# Nanobody design against a bacterial RelE/ParE family toxin

Target, a type II toxin-antitoxin system RelE/ParE family toxin: MSYTIVYYSEAVQEEIRALPATLLARYFCLTDRMEEYGANLGYPHTEAFGDGLFELRLKGVEGIARVFYCTLVGKRIVMLHGFVKKSPKTPPKERRIAEARMKEIKNANSR

Starting nanobody, numbered sequentially along the chain: DVQLQASGGGSVQAGGSLRLSCVASQNILLFFAMGWYRQVPGSQRERVALINDKIILYAGSVEGRFTISRDNAKNSIYLQMNNLKPEDSAVYYCRAQRVPSYWGQGTQVTVSS

In silico complex, binder last:
């Protein structure tokens, strides 16, 4: 495998585990491809959210979810924040959580 | 750290069956997911099956022929492989996903026509 998926924390992994089953199955299928091909799977699976932040788009019978992530050196993909989408637009709170975690991770790894 | 020991590989004629086992050194309820991957020399590993509390997934090429299961009391997962084909020949690895993921050493499966 060319890329490694890591998690900001065990709590983030549990956020994703709590997703409904069809969305969780989609998560595993898409992240399997990310481990092989890298962070950018392209439309409609992934999208740049701005400022170096990316999101994984999950859609299924139970609804819609998003998982924010970023890339680090050494072919690492860091999962930052997952949530079920309740409106057409991502709530600013969810983006702020992911941005704060991304900043922390990049600061810790840029030294 | 987590140790994973895969076993049960071997040689079999096409149409035959094998059962792979993977024993973890820690409680498998703690893992986000566990699964079986396979690799042919010169190729990347491919996921064959995955299991957790909510879902079971199979690669399209093995669906209907392979069954993943787990035994929490034995800290083990299994892969029952039926109706084996020569293209199923590979080294099979078990994986436990957490932060980070852990890999077993692998077990060879060889299917002759």
């Amino acid at each position: 495998m060319s890329y490694t998926i890591v998690y900001y924390s065990e709590a983030v992994q549990e956020e994703i585990r709590a997703l409904p089953a069809t969305l969780l199955a989609r998560y595993f299928c898409l992240t399997d491809r990310m481990e092989e091909y890298g962070a950018n799977l392209g439309y409609p699976h992934t999208e740049a959210f701005g400022d170096g932040l990316f999101e994984l788009r999950l859609k299924g019978v139970e609804g819609i979810a998003r998982v924010f992530y970023c890339t680090l050196v050494g072919k690492r993909i860091v999962m930052l924040h997952g949530f079920v989408k309740k409106s057409p637009k991502t709530p600013p709170k969810e983006r702020r959580i992911a941005e704060a975690r991304m900043k922390e991770i990049k600061n810790a790894n840029s030294r | 750290d987590v140790q994973l020991q895969a076993s049960g590989g071997g040689s079999v004629q096409a149409g035959g069956s094998l059962r792979l086992s993977c024993v973890a050194s820690q409680n498998i309820l703690l893992f986000f997911a566990m699964g079986w991957y396979r690799q042919v020399p010169g190729s990347q590993r491919e996921r064959v099956a995955l299991i957790n509390d909510k879902i079971i997934l199979y690669a399209g090429s093995v669906e209907g022929r392979f069954t993943i299961s787990r035994d929490n009391a034995k800290n083990s997962i299994y892969l029952q492989m039926n109706n084996l084909k020569p293209e199923d020949s590979a080294v099979y690895y078990c994986r436990a996903q957490r932060v980070p993921s852990y890999w077993g050493q692998g077990t060879q499966v060889t299917v002759s026509s």

All structures and changes in binding described here were computed, not measured.

## Round 1

The swap p.Phe32His was predicted to weaken binding sharply. In CDR1, Phe32 had nestled among the target's Tyr7, Gln13, Ile16, Arg17, Leu24, Tyr27 and Phe28. Histidine yielded no reliable bound model, probably because its polar ring suited this largely hydrophobic site poorly.

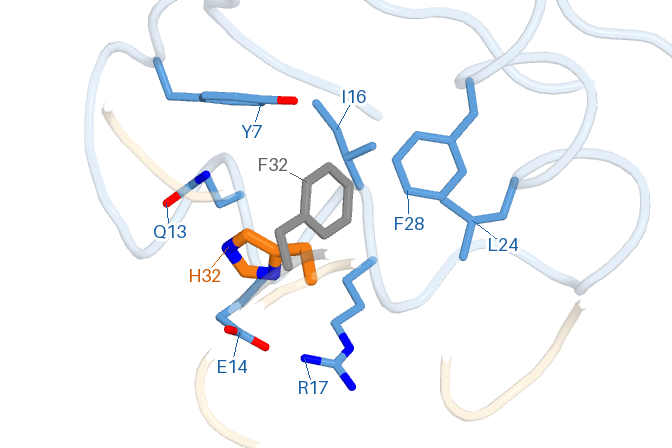
Close-up of p.Phe32His near target Tyr7, Ile16, Arg17 and Phe28, with the old side chain gray, the new one orange and target residues blue. Only one of the repeated predictions is pictured each time, with dashes for its possible hydrogen bonds; a bond that most other predictions lack is treated as absent in the text.

## Round 2

Together, p.Ala33Leu + p.Asn52Val + p.Arg98Asn came out far behind in the prediction. Ala33 had rested on target Phe28, while Asn52 in CDR2 grazed Leu24 and Phe28. Arg98 in CDR3 had formed a salt bridge with target Glu10 and a backbone hydrogen bond to Gln13. The variant could not be placed confidently, and no single swap could be blamed.

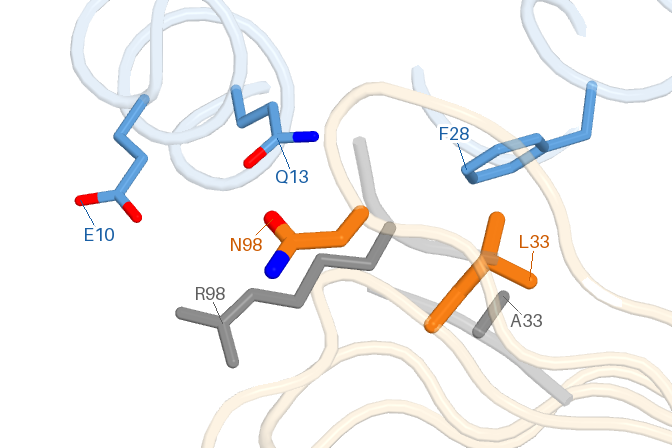
The swaps p.Ala33Leu + p.Arg98Asn, with target Glu10, Gln13 and Phe28.

## Round 3

The pair p.Ile55Val + p.Val99Arg was predicted to strengthen binding and became the current lead. The smaller Val55 stayed against target Leu24 and Ala25, without isoleucine's contacts to Ala21 and Phe28. Position 99 kept target Tyr7 and traded Glu10 for Ser9. These shifts did not clearly explain the gain.

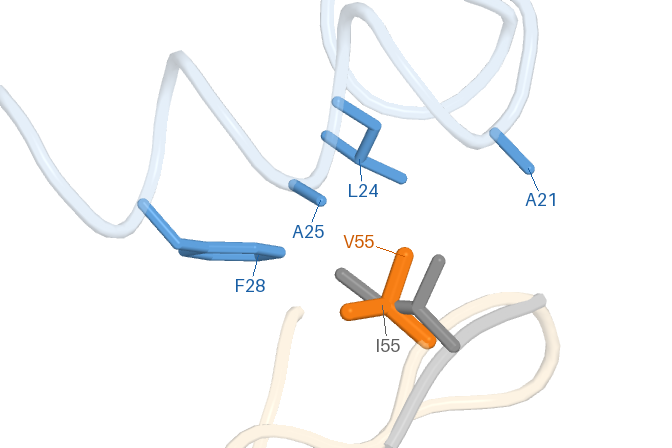
The swap p.Ile55Val beside target Ala21, Leu24, Ala25 and Phe28.

## Round 4

Predicted binding was greatly diminished by p.Asn52Gly + p.Arg95His. Position 52 lost its light touch on the target, and the shorter, mostly neutral His95 lost arginine's salt bridge to target Glu35, although binder Lys54 picked up Ala21. Glycine may have loosened CDR2, but the two effects were not separated.

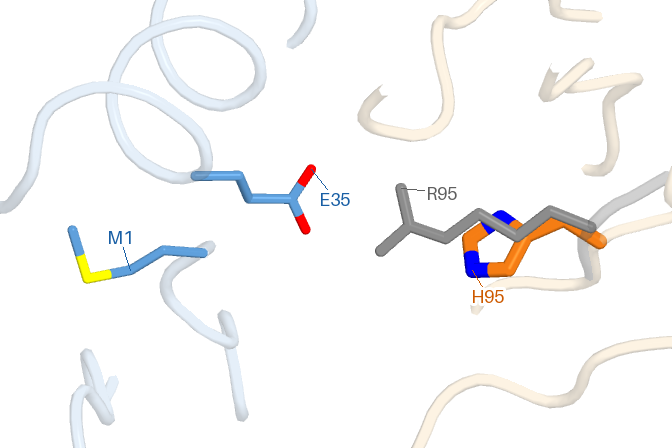
The swap p.Arg95His, with target Met1 and Glu35.

## Round 5

With p.Asn52Phe + p.Val55Met, the design fell far behind the current lead in the prediction. Both swaps added bulk to CDR2 near target Leu24, where Val55 had packed and Asn52 had only brushed the surface. Crowding was plausible, but there was no trustworthy pose to confirm it.

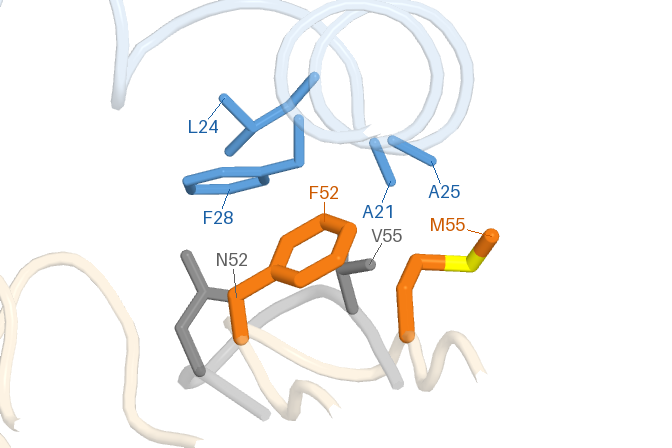
The swaps p.Asn52Phe + p.Val55Met near target Ala21, Leu24, Ala25 and Phe28.

## Round 6

The combination p.Leu50Phe + p.Asn52Arg + p.Arg98Asp was predicted to weaken binding severely. Leu50 had lain against target Phe28, Asn52 had skimmed the same helix, and Arg98 had hydrogen-bonded to Gln13 through its backbone. No dependable complex emerged. Asn52 had now been replaced in several large setbacks, hinting that it shaped CDR2, though it was never changed alone.

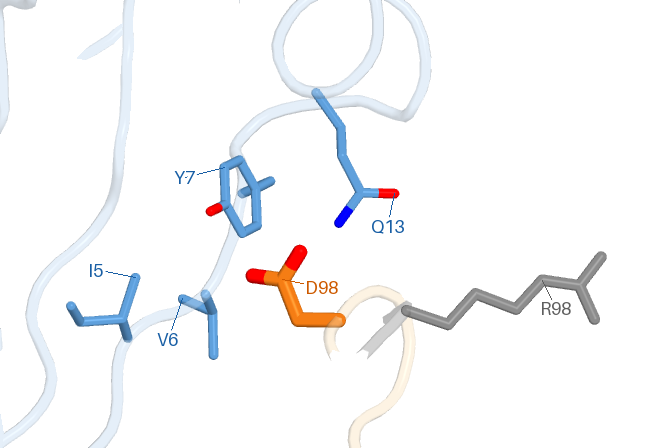
The swap p.Arg98Asp, with the variant laid onto the earlier design's pose near target Ile5, Val6, Tyr7 and Gln13.

## Round 7

On its own, p.Pro100Tyr was predicted to boost binding, and it entered the current lead. Proline had made no lasting contact, whereas tyrosine packed against target Val6. Binder Arg99 gained hydrogen bonds to the backbone of target Tyr7 and Tyr8, including a backbone-to-backbone bond with Tyr7. Removing proline's constraint probably let CDR3 align with this strand, outweighing the contacts lost from Phe32 to target Leu24 and from Lys54 to target Ala18.

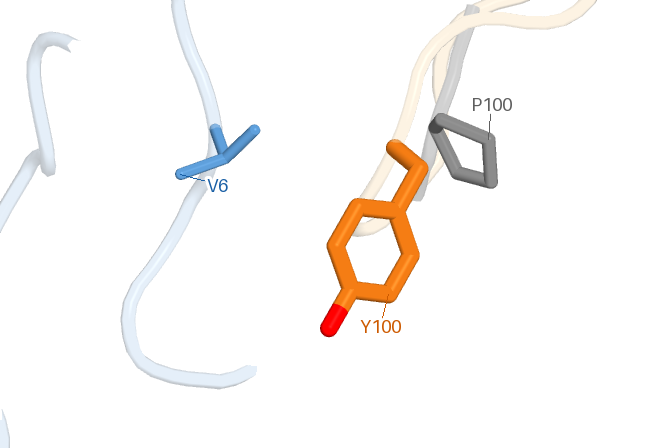
The swap p.Pro100Tyr beside target Val6.

## Round 8

The prediction put p.Leu50Gln + p.Asp53Pro + p.Tyr100Trp far behind. Gln50 still met target Phe28 and Trp100 still met Val6, but Pro53 lost aspartate's salt bridge to Arg17, and binder Leu57 left Ala25. A polar amide against an aromatic ring, or a proline distorting CDR2, could each have contributed.

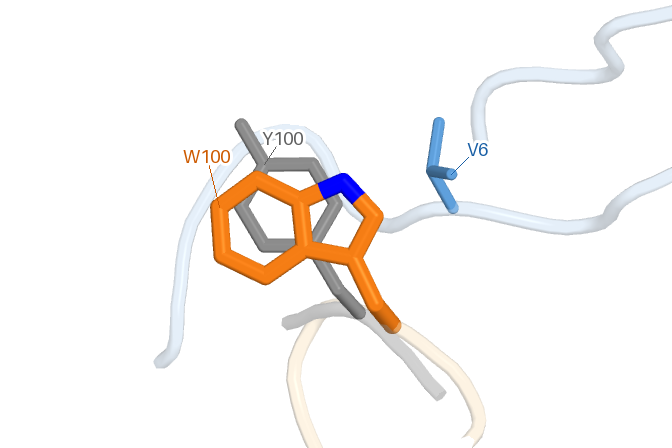
The swap p.Tyr100Trp beside target Val6.

## Round 9

Predicted binding was essentially unchanged by p.Phe32Met + p.Arg95Asn + p.Arg98Ala, so the current lead stood. Flexible, hydrophobic Met32 kept phenylalanine's partners. The salt bridges to target Glu35 and Glu10 disappeared, and binder Val55 and Leu57 lost some packing. New hydrogen bonds may have compensated: binder Tyr37 reached Glu35, and the backbones of Leu29 and Leu30 reached target Arg17 and Gln13, respectively.

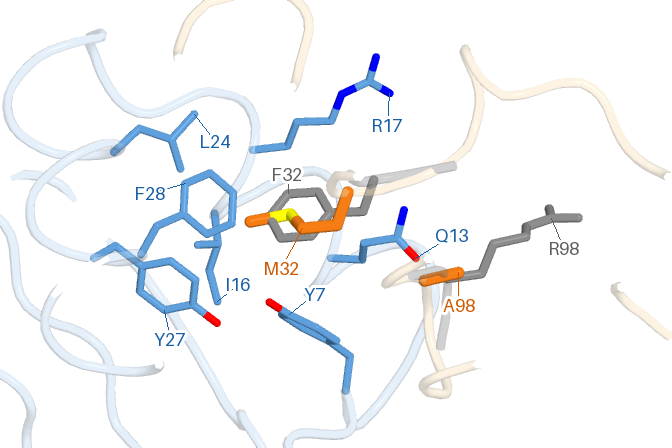
The swaps p.Phe32Met + p.Arg98Ala, with target Tyr7, Gln13, Ile16, Arg17, Tyr27 and Phe28.

## Round 10

The swap p.Leu57His was predicted to diminish binding. Leucine had covered target Ala25, while histidine only grazed Cys29. Binder Arg47 gained packing against Phe28, but this apparently did not replace a nonpolar partner for that stretch of helix.

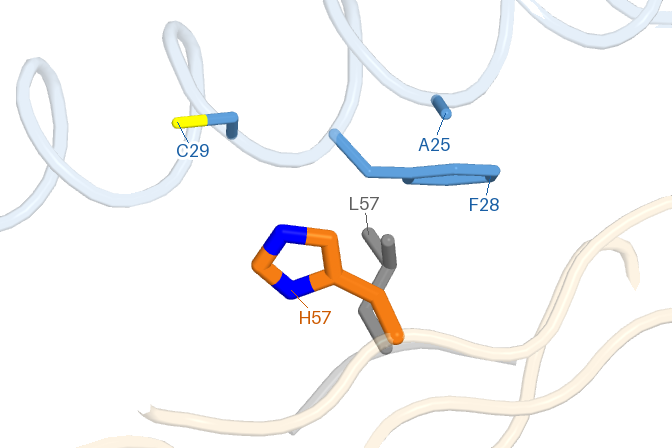
The swap p.Leu57His near target Ala25, Phe28 and Cys29.

## Round 11

The set p.Ala33Tyr + p.Arg99Val + p.Ser101Pro came out ahead in the prediction and became the current lead. Tyr33 kept the contact with target Phe28, now with an aromatic ring. The restored Val99 retained the backbone pairing with target Tyr7 and packed against Ser9, though arginine's other contacts were lost. Pro101 reached target Thr4, where serine had held no stable contact.

Binder Gln97 also gained a hydrogen bond to the backbone of target Ile5 and packing against Tyr7, while Lys54 met Arg17. Fuller coverage of the strand may have helped, but no swap was isolated.

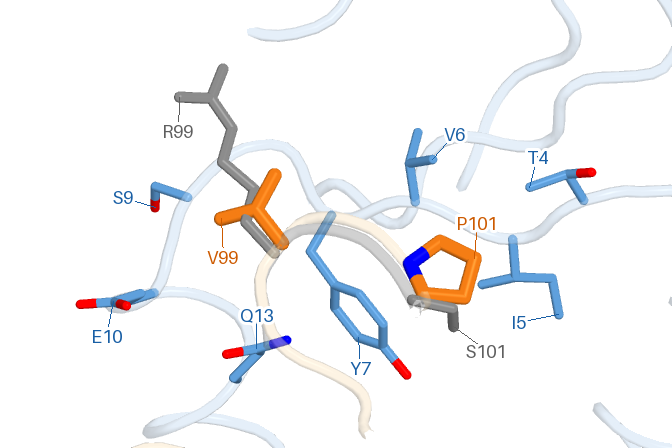
The swaps p.Arg99Val + p.Ser101Pro along target Thr4, Ile5, Val6, Tyr7 and Ser9.

## Round 12

The swap p.Phe32Leu came out level in the prediction and was not kept. Leucine held phenylalanine's partners except target Tyr27. The CDR1 backbone gained hydrogen bonds to target Gln13 and Arg17, while CDR2 lost its salt bridge and packing with Arg17 and its contact with Ala25. The site seemed to need hydrophobic bulk more than an aromatic ring.

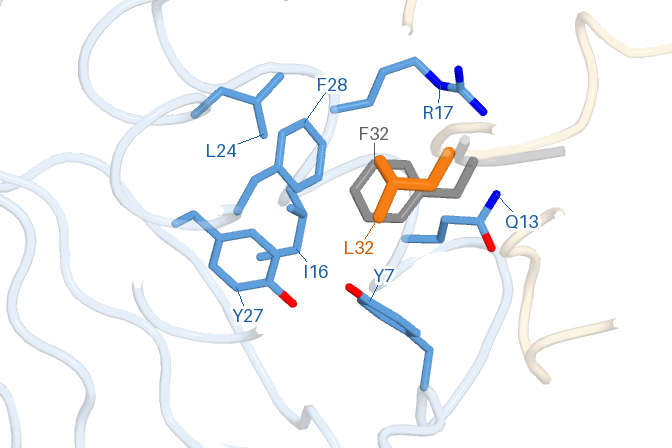
The swap p.Phe32Leu among target Tyr7, Ile16, Arg17, Tyr27 and Phe28.

## Round 13

With p.Arg98Gly, predicted binding held steady, and the current lead stayed. Glycine gave up the salt bridge to target Glu10 but preserved the backbone hydrogen bond to Gln13. The charge pair seemed to add little, as is common when water competes for both partners.

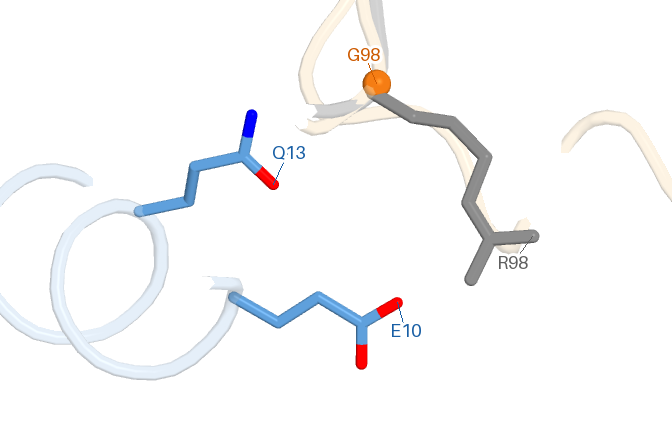
The swap p.Arg98Gly near target Glu10 and Gln13.

## Round 14

The pair p.Lys54Val + p.Val99Ile made no real difference to predicted binding and was set aside. Val54 lost lysine's hydrogen bonds to the backbone of target Arg17 and Leu19, and packed against Ala21 and Leu24. Ile99 kept the pairing with target Tyr7 and touched Glu10 as well as Ser9. Added nonpolar contact may have offset the lost bonds.

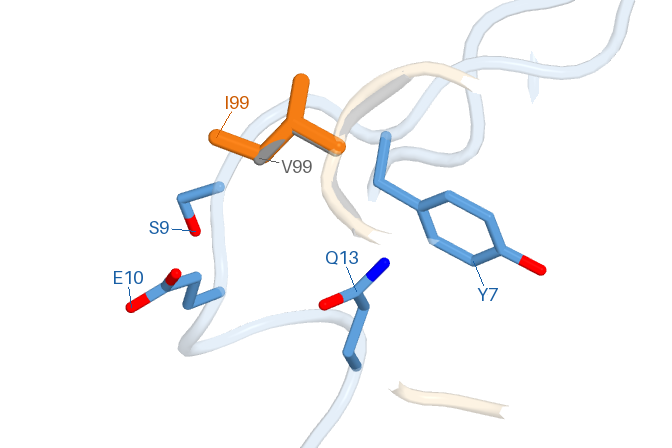
The swap p.Val99Ile beside target Tyr7, Ser9 and Glu10.

## Round 15

Binding was predicted to weaken with p.Leu50Tyr. Tyrosine kept the contact with target Phe28 and added a hydrogen bond to Asp32, but framework Arg47 lost its bond to the Phe28 backbone. The larger, more polar side chain may have disturbed a fit that leucine allowed.

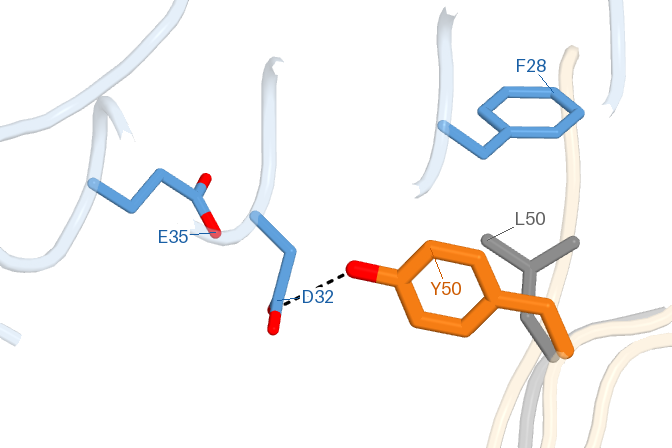
The swap p.Leu50Tyr near target Phe28, Asp32 and Glu35.

## Round 16

Combined, p.Phe32Leu + p.Arg98Gly tied with the current lead in the prediction and were not adopted. Leu32 lost target Gln13 and Tyr27, Gly98 lost Glu10, and CDR2 shed contacts with Arg17 and Ala25. Possibly balancing this, the backbones of binder Phe31 and Gln97 bonded to Arg17 and Gln13, respectively, and Asn52 packed against target Phe28.

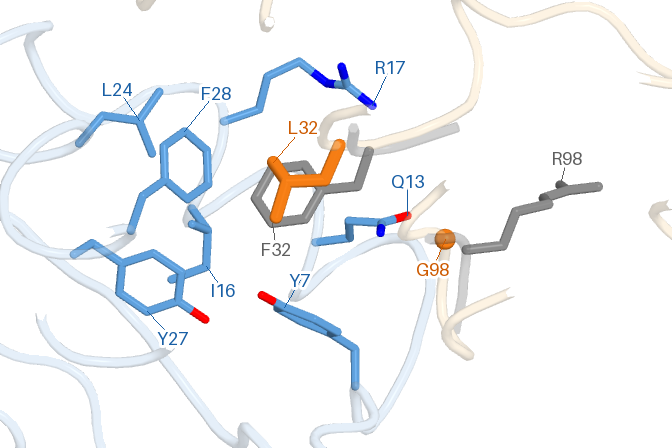
The swaps p.Phe32Leu + p.Arg98Gly, with target Tyr7, Gln13, Ile16, Arg17, Tyr27 and Phe28.

## The final design and what the target wants

The best design came from round 11 and carried p.Ala33Tyr + p.Ile55Val + p.Pro100Tyr + p.Ser101Pro. It finished far ahead of the start in the prediction, with a confidently modelled interface.

Final sequence: DVQLQASGGGSVQAGGSLRLSCVASQNILLFFYMGWYRQVPGSQRERVALINDKVILYAGSVEGRFTISRDNAKNSIYLQMNNLKPEDSAVYYCRAQRVYPYWGQGTQVTVSS

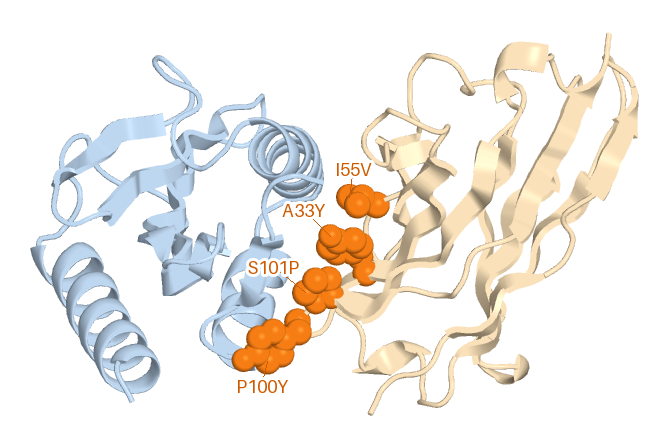
The final complex, with the target pale blue, the binder pale orange and side chains that differ from the start as orange spheres.

On the target's helices, the predictions favored hydrophobic coverage. Binder position 32 needed a sizeable nonpolar side chain near target Tyr7, Ile16 and Phe28: phenylalanine and leucine served, as did methionine alongside other swaps. Binder Tyr33, Leu50, Val55 and Leu57 surrounded target Phe28 in the final model, with the last two also covering Ala25.

Along the target's N-terminal strand, the predictions favored CDR3 backbone pairing from position 99 to target Tyr7, which valine, isoleucine and arginine all supported. Binder Tyr100 and Pro101 covered target Val6 and Thr4, with Gln97 bonded to the Ile5 backbone.

Salt bridges appeared less important, since the one from binder Arg98 was dispensable and those from Asp53 and Arg95 were absent in some variants that tied. The predictions argued against histidine at binder positions 32 and 57, tyrosine at 50 and proline at 100. They also favored leaving Asn52 alone, although that evidence came only from combined swaps.